# Designing a minibinder against single-stranded DNA-binding protein

The starting design is an 87-residue minibinder that lays its second and third helices across strands and loops of the target, single-stranded DNA-binding protein. All structures and outcomes here are model predictions, not experimental results.

Target: MAGETVITIIGNLTADPELRTTRDGGAVANFSIAATPRVYDRQSQQWVDGDVLFLRCTAWRDLAEHCANSLAKGMRVIAQGRLQQRSYQAQDGSQRTVIELQVDEIGPSLRYATAQVRKMQSGGYQGGNANGGFGGNGDQQPQQAWQQSQAPADDPWSTPAEESEF

Starting design: SEAEELRRYLEQLRRYLRQAEEIQRFFRERGLDTEFADQAIDFIKWHIENPNLVPERRREILAFLRKVIEKLKRMKAEAEAAEAAAQ

This is the structural model for those sequences.
């Protein structure tokens, strides 16, 4: 919020997300992404490859649990979030700088894989007559059918044609 | 052959691993931050253990790791220059 830099990074998890419970009972997941980011070069006025990096990532609350249950070491992901830089004094007295991504959105990359998506049950409503969460028809709209890995057939947001330039 | 390509791939991964471990040790002996080297080592080890998961990406993986090793060497050189300036 306070003018933090928002970036998108594509890369591979270096380890399984580490899920922990916070003091107030929430969840936090920690993981790192190995990537070569694209950066804007003012001198050439072009986007170029920046230095390779391993970016520490933190996800919170429900997203943290979803990351821990969905992502694994080696998976290629696309993540977007807010960069934060922290400095601290290491045990030996030296100053260290850590750059972290506070993750707002993340998903598996489908460049080399397929995925099945299961919709999480928000609000905890299961239907029935106890309350009218579904409009009173019980299970008229089985939302799991929409989660069966039904990728859009015609996606207008096409990525650029992939070249094997690696 | 596929077996020969796999063998060459693993040999190169192991060479990168040794280089990263050497630089990690350089940083550790000096009390410097080892996080980038630690993550590089974990990444390389994972690929050594899983060489057949995405064989079509082997060239891409090696190219990425070459850049990782180049960055580690720059970080080491910067640390050496800082030590020389402090003496």

The binder's F36, F43 and F64 cover a patch around the target's A34, V52 and F54, with salt bridges nearby. Each candidate is compared with the template, the best design so far. Substituted residues are the binder's, and the partners they touch are the target's.

## 1. F64R

F64, on helix 3, rests on A34, A35 and V52. Should we expect F64R to boost binding?

Prediction: No, expect a decline. The candidate finds no reliable pose, probably because a charged arginine suits this nonpolar patch poorly.

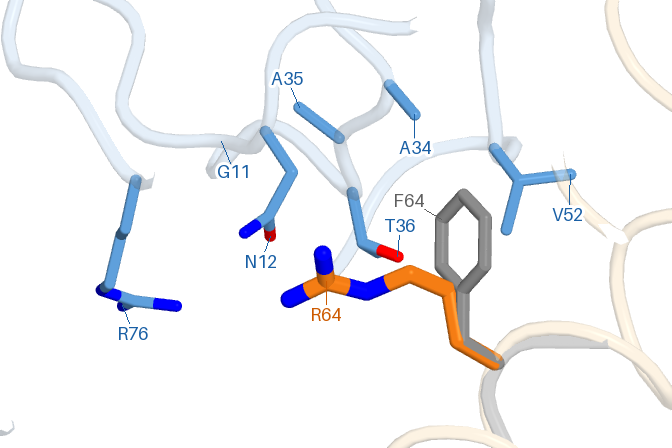
F64R overlaid on the template's pose, with the old side chain gray, the new one orange, and target residues including A34, A35 and V52 blue. Only one of the repeated predictions is pictured each time, with dashes for its possible hydrogen bonds; the text follows the consensus of the predictions, so the two can differ.

## 2. F36L, E56Y, E60R

F36 lies against L53 and F54, E56 grazes Y112, and E60 pairs with R76 and hydrogen-bonds to Y112. Is this candidate better, worse or the same for binding?

Prediction: Worse. Its placement is uncertain. Arginine at 60 might repel the target's R76, but no substitution can be singled out.

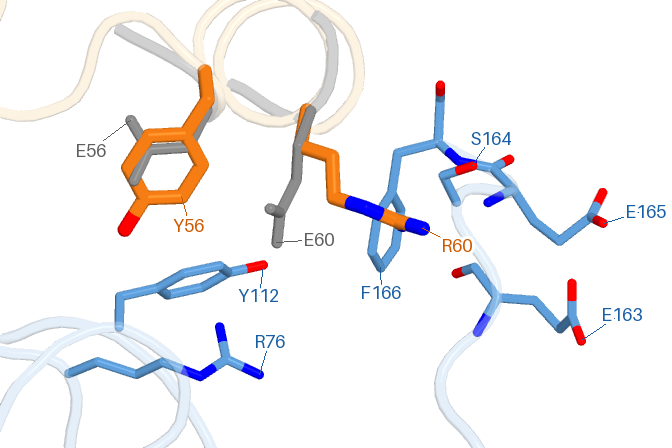
E60R and E56Y overlaid on the template's pose, near target R76 and Y112.

## 3. F43V

F43, on helix 2, covers A34 and F54. Tighter or looser binding after F43V?

Prediction: Looser. No dependable pose emerges. Valine is still hydrophobic, but probably too short to replace the ring.

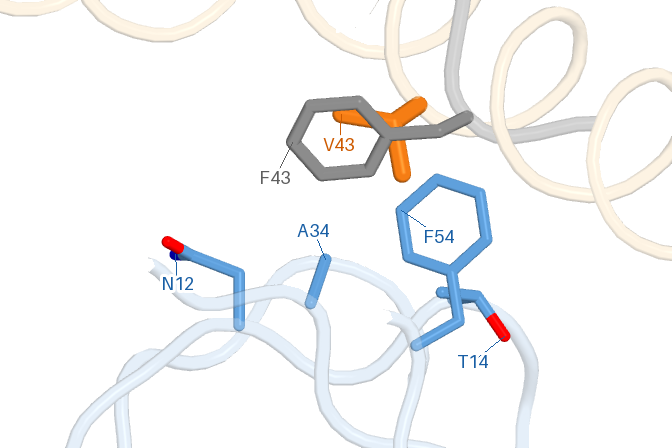
F43V with target N12, T14, A34 and F54.

## 4. E35D, F43M, E60T

E35 forms a salt bridge with R56, F43 covers A34 and F54, and E60 engages R76 and Y112. How does this candidate stack up against the template?

Prediction: Behind it, with no trustworthy pose. Shortening one acid, removing another or losing the ring could each contribute.

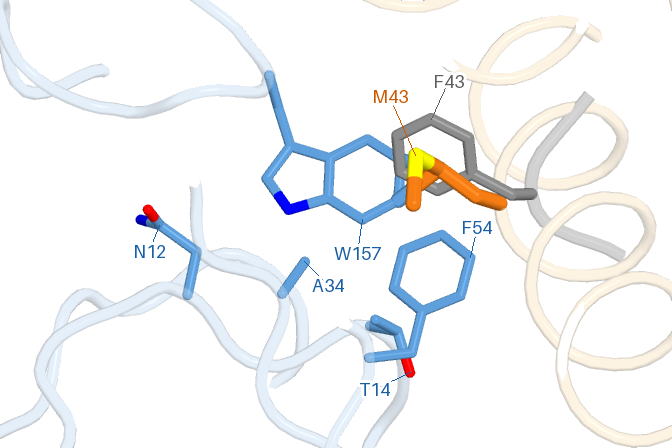
F43M with target N12, T14, A34 and F54.

## 5. Q39S

Q39, on helix 2, hydrogen-bonds to S32 and leans on F54. What is the effect of Q39S on binding?

Prediction: None. The pose shifts, and serine keeps the F54 contact without the hydrogen bond, which therefore seems dispensable.

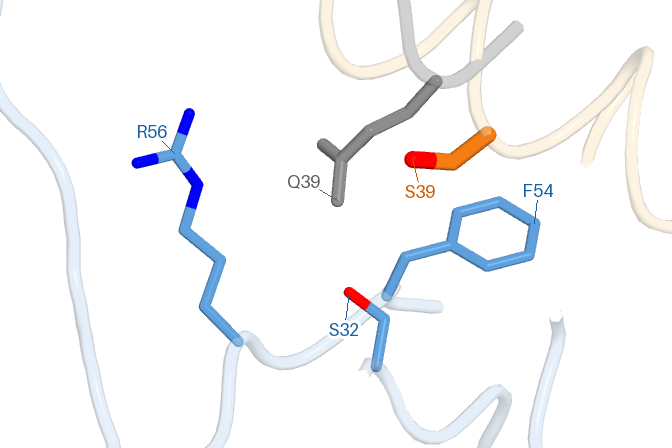
Q39S with target S32, F54 and R56.

## 6. F64V

F64 sits over A34, A35 and V52. Should we expect F64V to strengthen binding?

Prediction: No, a decline is likely. The model cannot place this candidate with confidence. Together with F64R, this suggests that the site needs both bulk and nonpolar character.

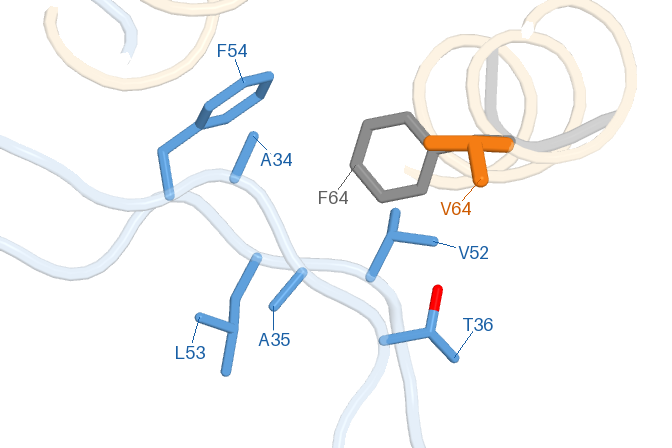
F64V overlaid on the template's pose, near target A34, A35 and V52.

## 7. W46E

W46, on helix 2, lies against the loop residues K73 and G74. Does W46E leave binding better, worse or the same?

Prediction: Better. The pose shifts, and glutamate both touches K73 and forms a salt bridge with it. That charge pairing may explain the gain in this setting. This candidate becomes the template.

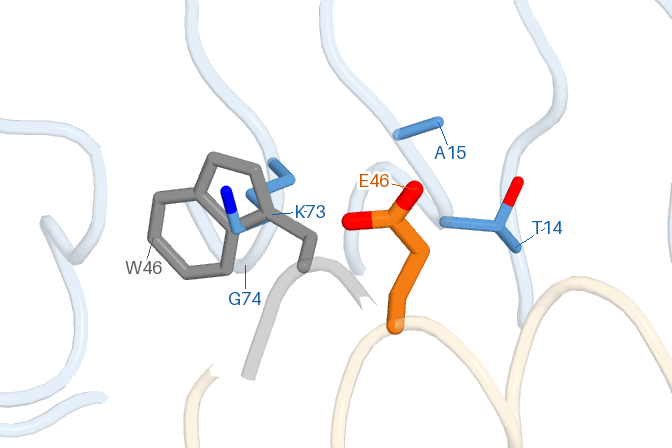
W46E with target T14, K73 and G74.

## 8. R57E

R57, on helix 3, began near N12, Y112 and the like-charged R76. In the current template it touches F166 and hydrogen-bonds to the backbone of E165, in the target's tail. Tighter or looser after R57E?

Prediction: Much tighter. The pose shifts again, E57 settles against Y112, and the binder's E60 regains its salt bridge with R76. Reversing the charge plausibly lets this helix sit more comfortably near the target's arginine. R57E joins the template.

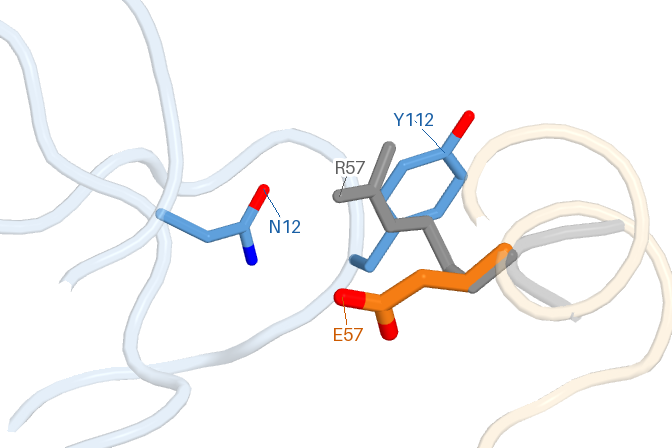
R57E near target N12 and Y112, with the previous binder overlaid on the new pose.

## 9. F43Y, E57I, K67H

F43 now touches N12, T14 and A34, E57 meets Y112, and K67 touches V52 and pairs with D49. Where does this candidate stand against the template?

Prediction: Far behind it. Y43 touches T14, A34 and F54, I57 stays on Y112, and H67 keeps only V52. Losing the D49 salt bridge or the charge at 57 could matter, but this candidate cannot separate the causes.

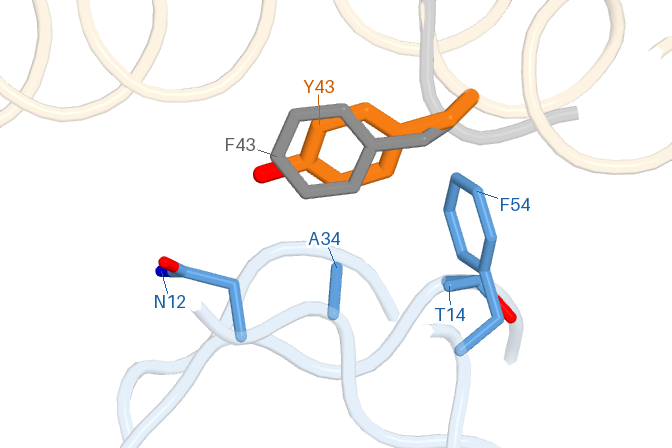
F43Y with target N12, T14, A34 and F54.

## 10. G31D, D33E, K71F

In a binder loop, G31 brushes D92 and D33 pairs with R96. On helix 3, K71 touches V52 and hydrogen-bonds to its backbone. What happens to binding?

Prediction: Decline, and a large one. No credible pose is found. Phenylalanine cannot donate lysine's hydrogen bond, and replacing glycine may strain the loop, though neither is tested alone.

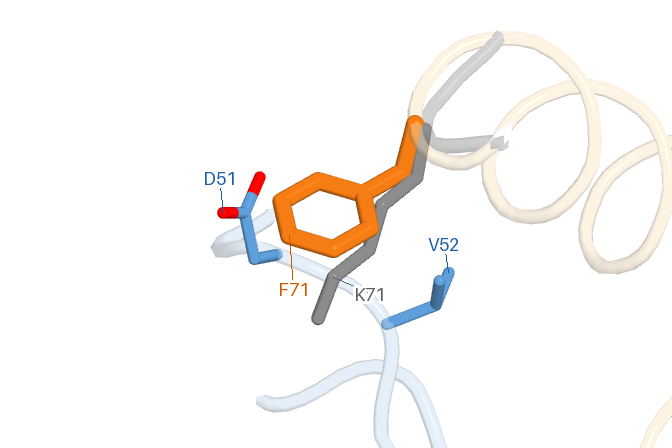
K71F overlaid on the template's pose, beside target D51 and V52.

## 11. Q39E, E46W, E60D

Q39 contacts S32 and F54, E46 touches G74 and pairs with K73, and E60 pairs with R76 and touches Y112. Should we expect these substitutions to boost binding?

Prediction: Yes, a boost is likely. E39 keeps F54, W46 lies on K73 and G74, and D60 hydrogen-bonds to Y112 without the R76 salt bridge. The binder's D42 now pairs with K73, while its E46 and E49 pairings with that lysine disappear. D42 may supply the charge and leave tryptophan to pack, but the credit cannot be divided. All three substitutions enter the template.

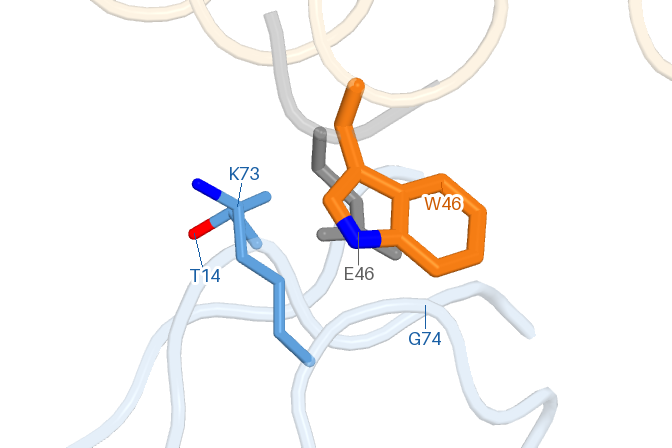
E46W with target T14, K73 and G74.

## 12. E57I

E57 rests against Y112. With E57I alone, is binding better, worse or the same?

Prediction: Far worse. Isoleucine still touches Y112. Elsewhere, the binder's D42 loses its K73 salt bridge, while its K71 gains one with D51. These contacts do not readily explain so large a drop. Since glutamate outperforms both arginine and isoleucine, negative charge probably matters here.

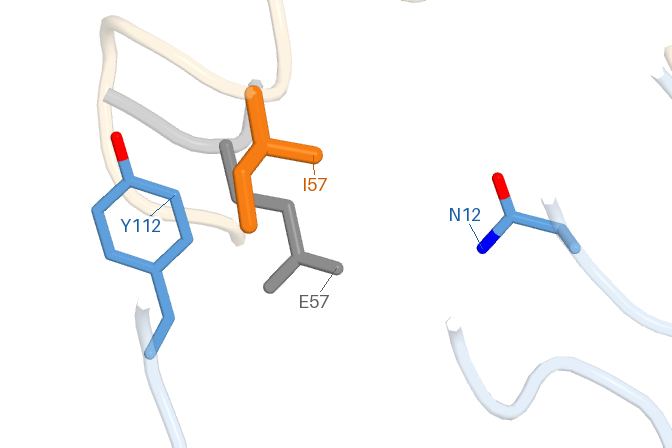
E57I with target N12 and Y112.

## 13. F36W, A40S, F43P

F36 and A40 both touch F54, and F43 covers N12 and A34. Tighter or looser after these substitutions?

Prediction: Much looser, with no convincing pose. Proline may distort helix 2, tryptophan may crowd the target's F54, and serine adds polarity there. Any of these could contribute.

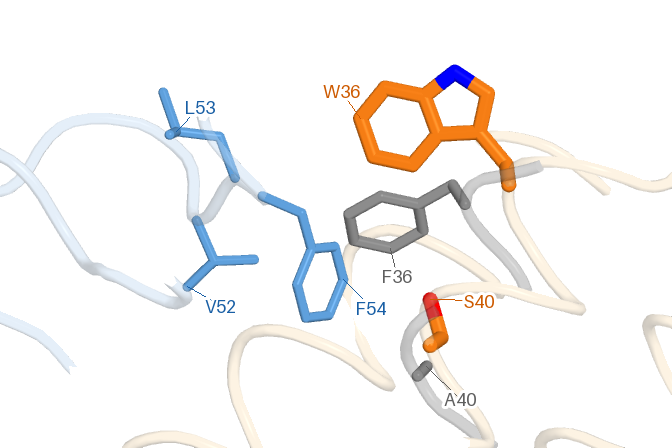
F36W and A40S overlaid on the template's pose, near target V52, L53 and F54.

## 14. D42P, F43Y, R74K

D42 pairs with K73, F43 covers N12 and A34, and R74 pairs with D51. How does this candidate compare with the template?

Prediction: Behind it. Y43 adds T14 and F54 to its partners, but neither P42 nor K74 holds a lasting contact. The lost salt bridges, or proline within a helix, may be responsible, so tyrosine cannot be judged separately.

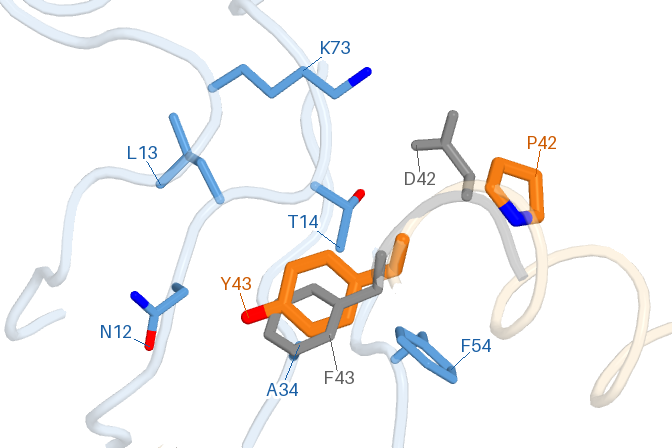
F43Y and D42P with target N12, T14, A34, F54 and K73.

## 15. E39Q

E39 leans on F54. What does E39Q do to binding?

Prediction: Nothing. Glutamine keeps the same contact and the candidate is roughly level, so the template retains glutamate. This suggests that Q39E contributes little to the gain in candidate 11.

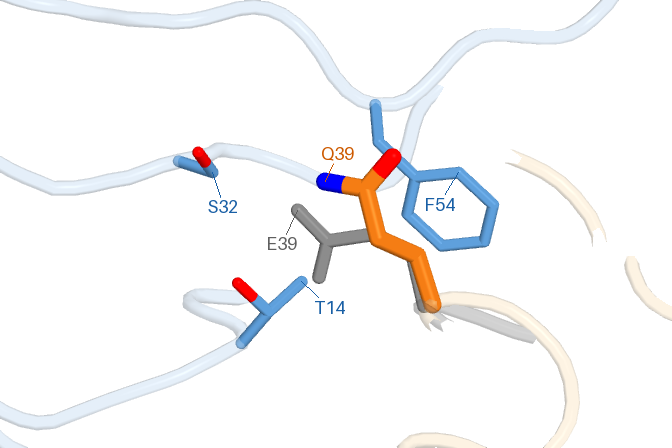
E39Q with target T14, S32 and F54.

## 16. F36S

F36, on helix 2, sits against F54. Should we expect F36S to improve binding?

Prediction: No, expect a decline. Serine makes no stable contact. The binder's A40 also leaves F54, while its F43 and F64 pick up that residue. Their rings apparently cannot make up for the one removed.

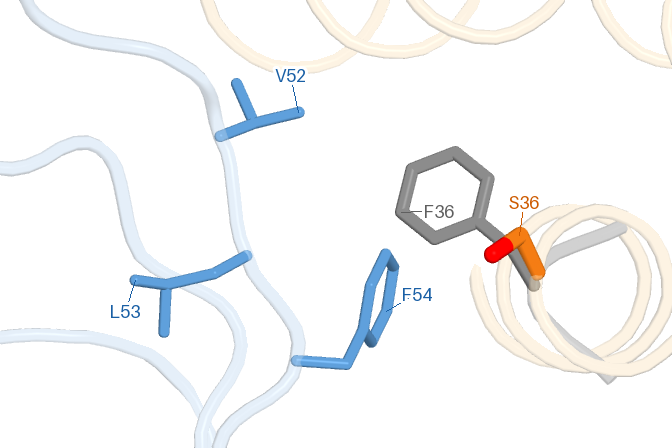
F36S with target V52, L53 and F54.

## What the target wants

The best design overall is candidate 11, which has a confident modelled interface and is predicted to bind far better than the start. Its net substitutions are Q39E, R57E and E60D, with tryptophan restored at 46.

Final design: SEAEELRRYLEQLRRYLRQAEEIQRFFRERGLDTEFADEAIDFIKWHIENPNLVPEERRDILAFLRKVIEKLKRMKAEAEAAEAAAQ

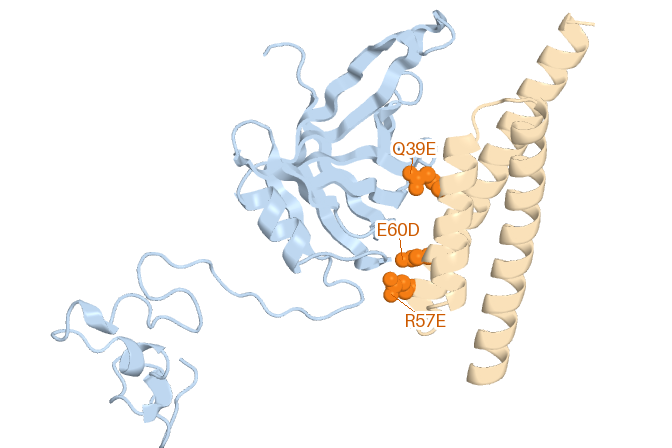
The whole final complex, with the target pale blue, the binder pale orange and side chains that differ from the start as orange spheres.

The predictions favor large nonpolar side chains at binder positions 36, 43 and 64, with phenylalanine the best tried at each. These cover the target's F54, A34 and V52, helped by the binder's A40 and V68. The clearest gain comes from glutamate at 57, beside the target's Y112.

Around this core, the favored design matches charges: binder E35 with target R56, D42 with K73, K67 with D49, and R74 with D51. Binder D60 hydrogen-bonds to target Y112, and binder K71 to the backbone of target V52. None of these binder residues is substituted alone, so their individual value is less certain. Position 39 tolerates serine, glutamine or glutamate, while the choice between tryptophan and glutamate at 46 seems to depend on context.

The predictions argue against shrinking the three phenylalanines, placing arginine at 64, or using arginine or isoleucine at 57. Proline in helix 2 also looks unfavorable, although it appears only alongside other substitutions.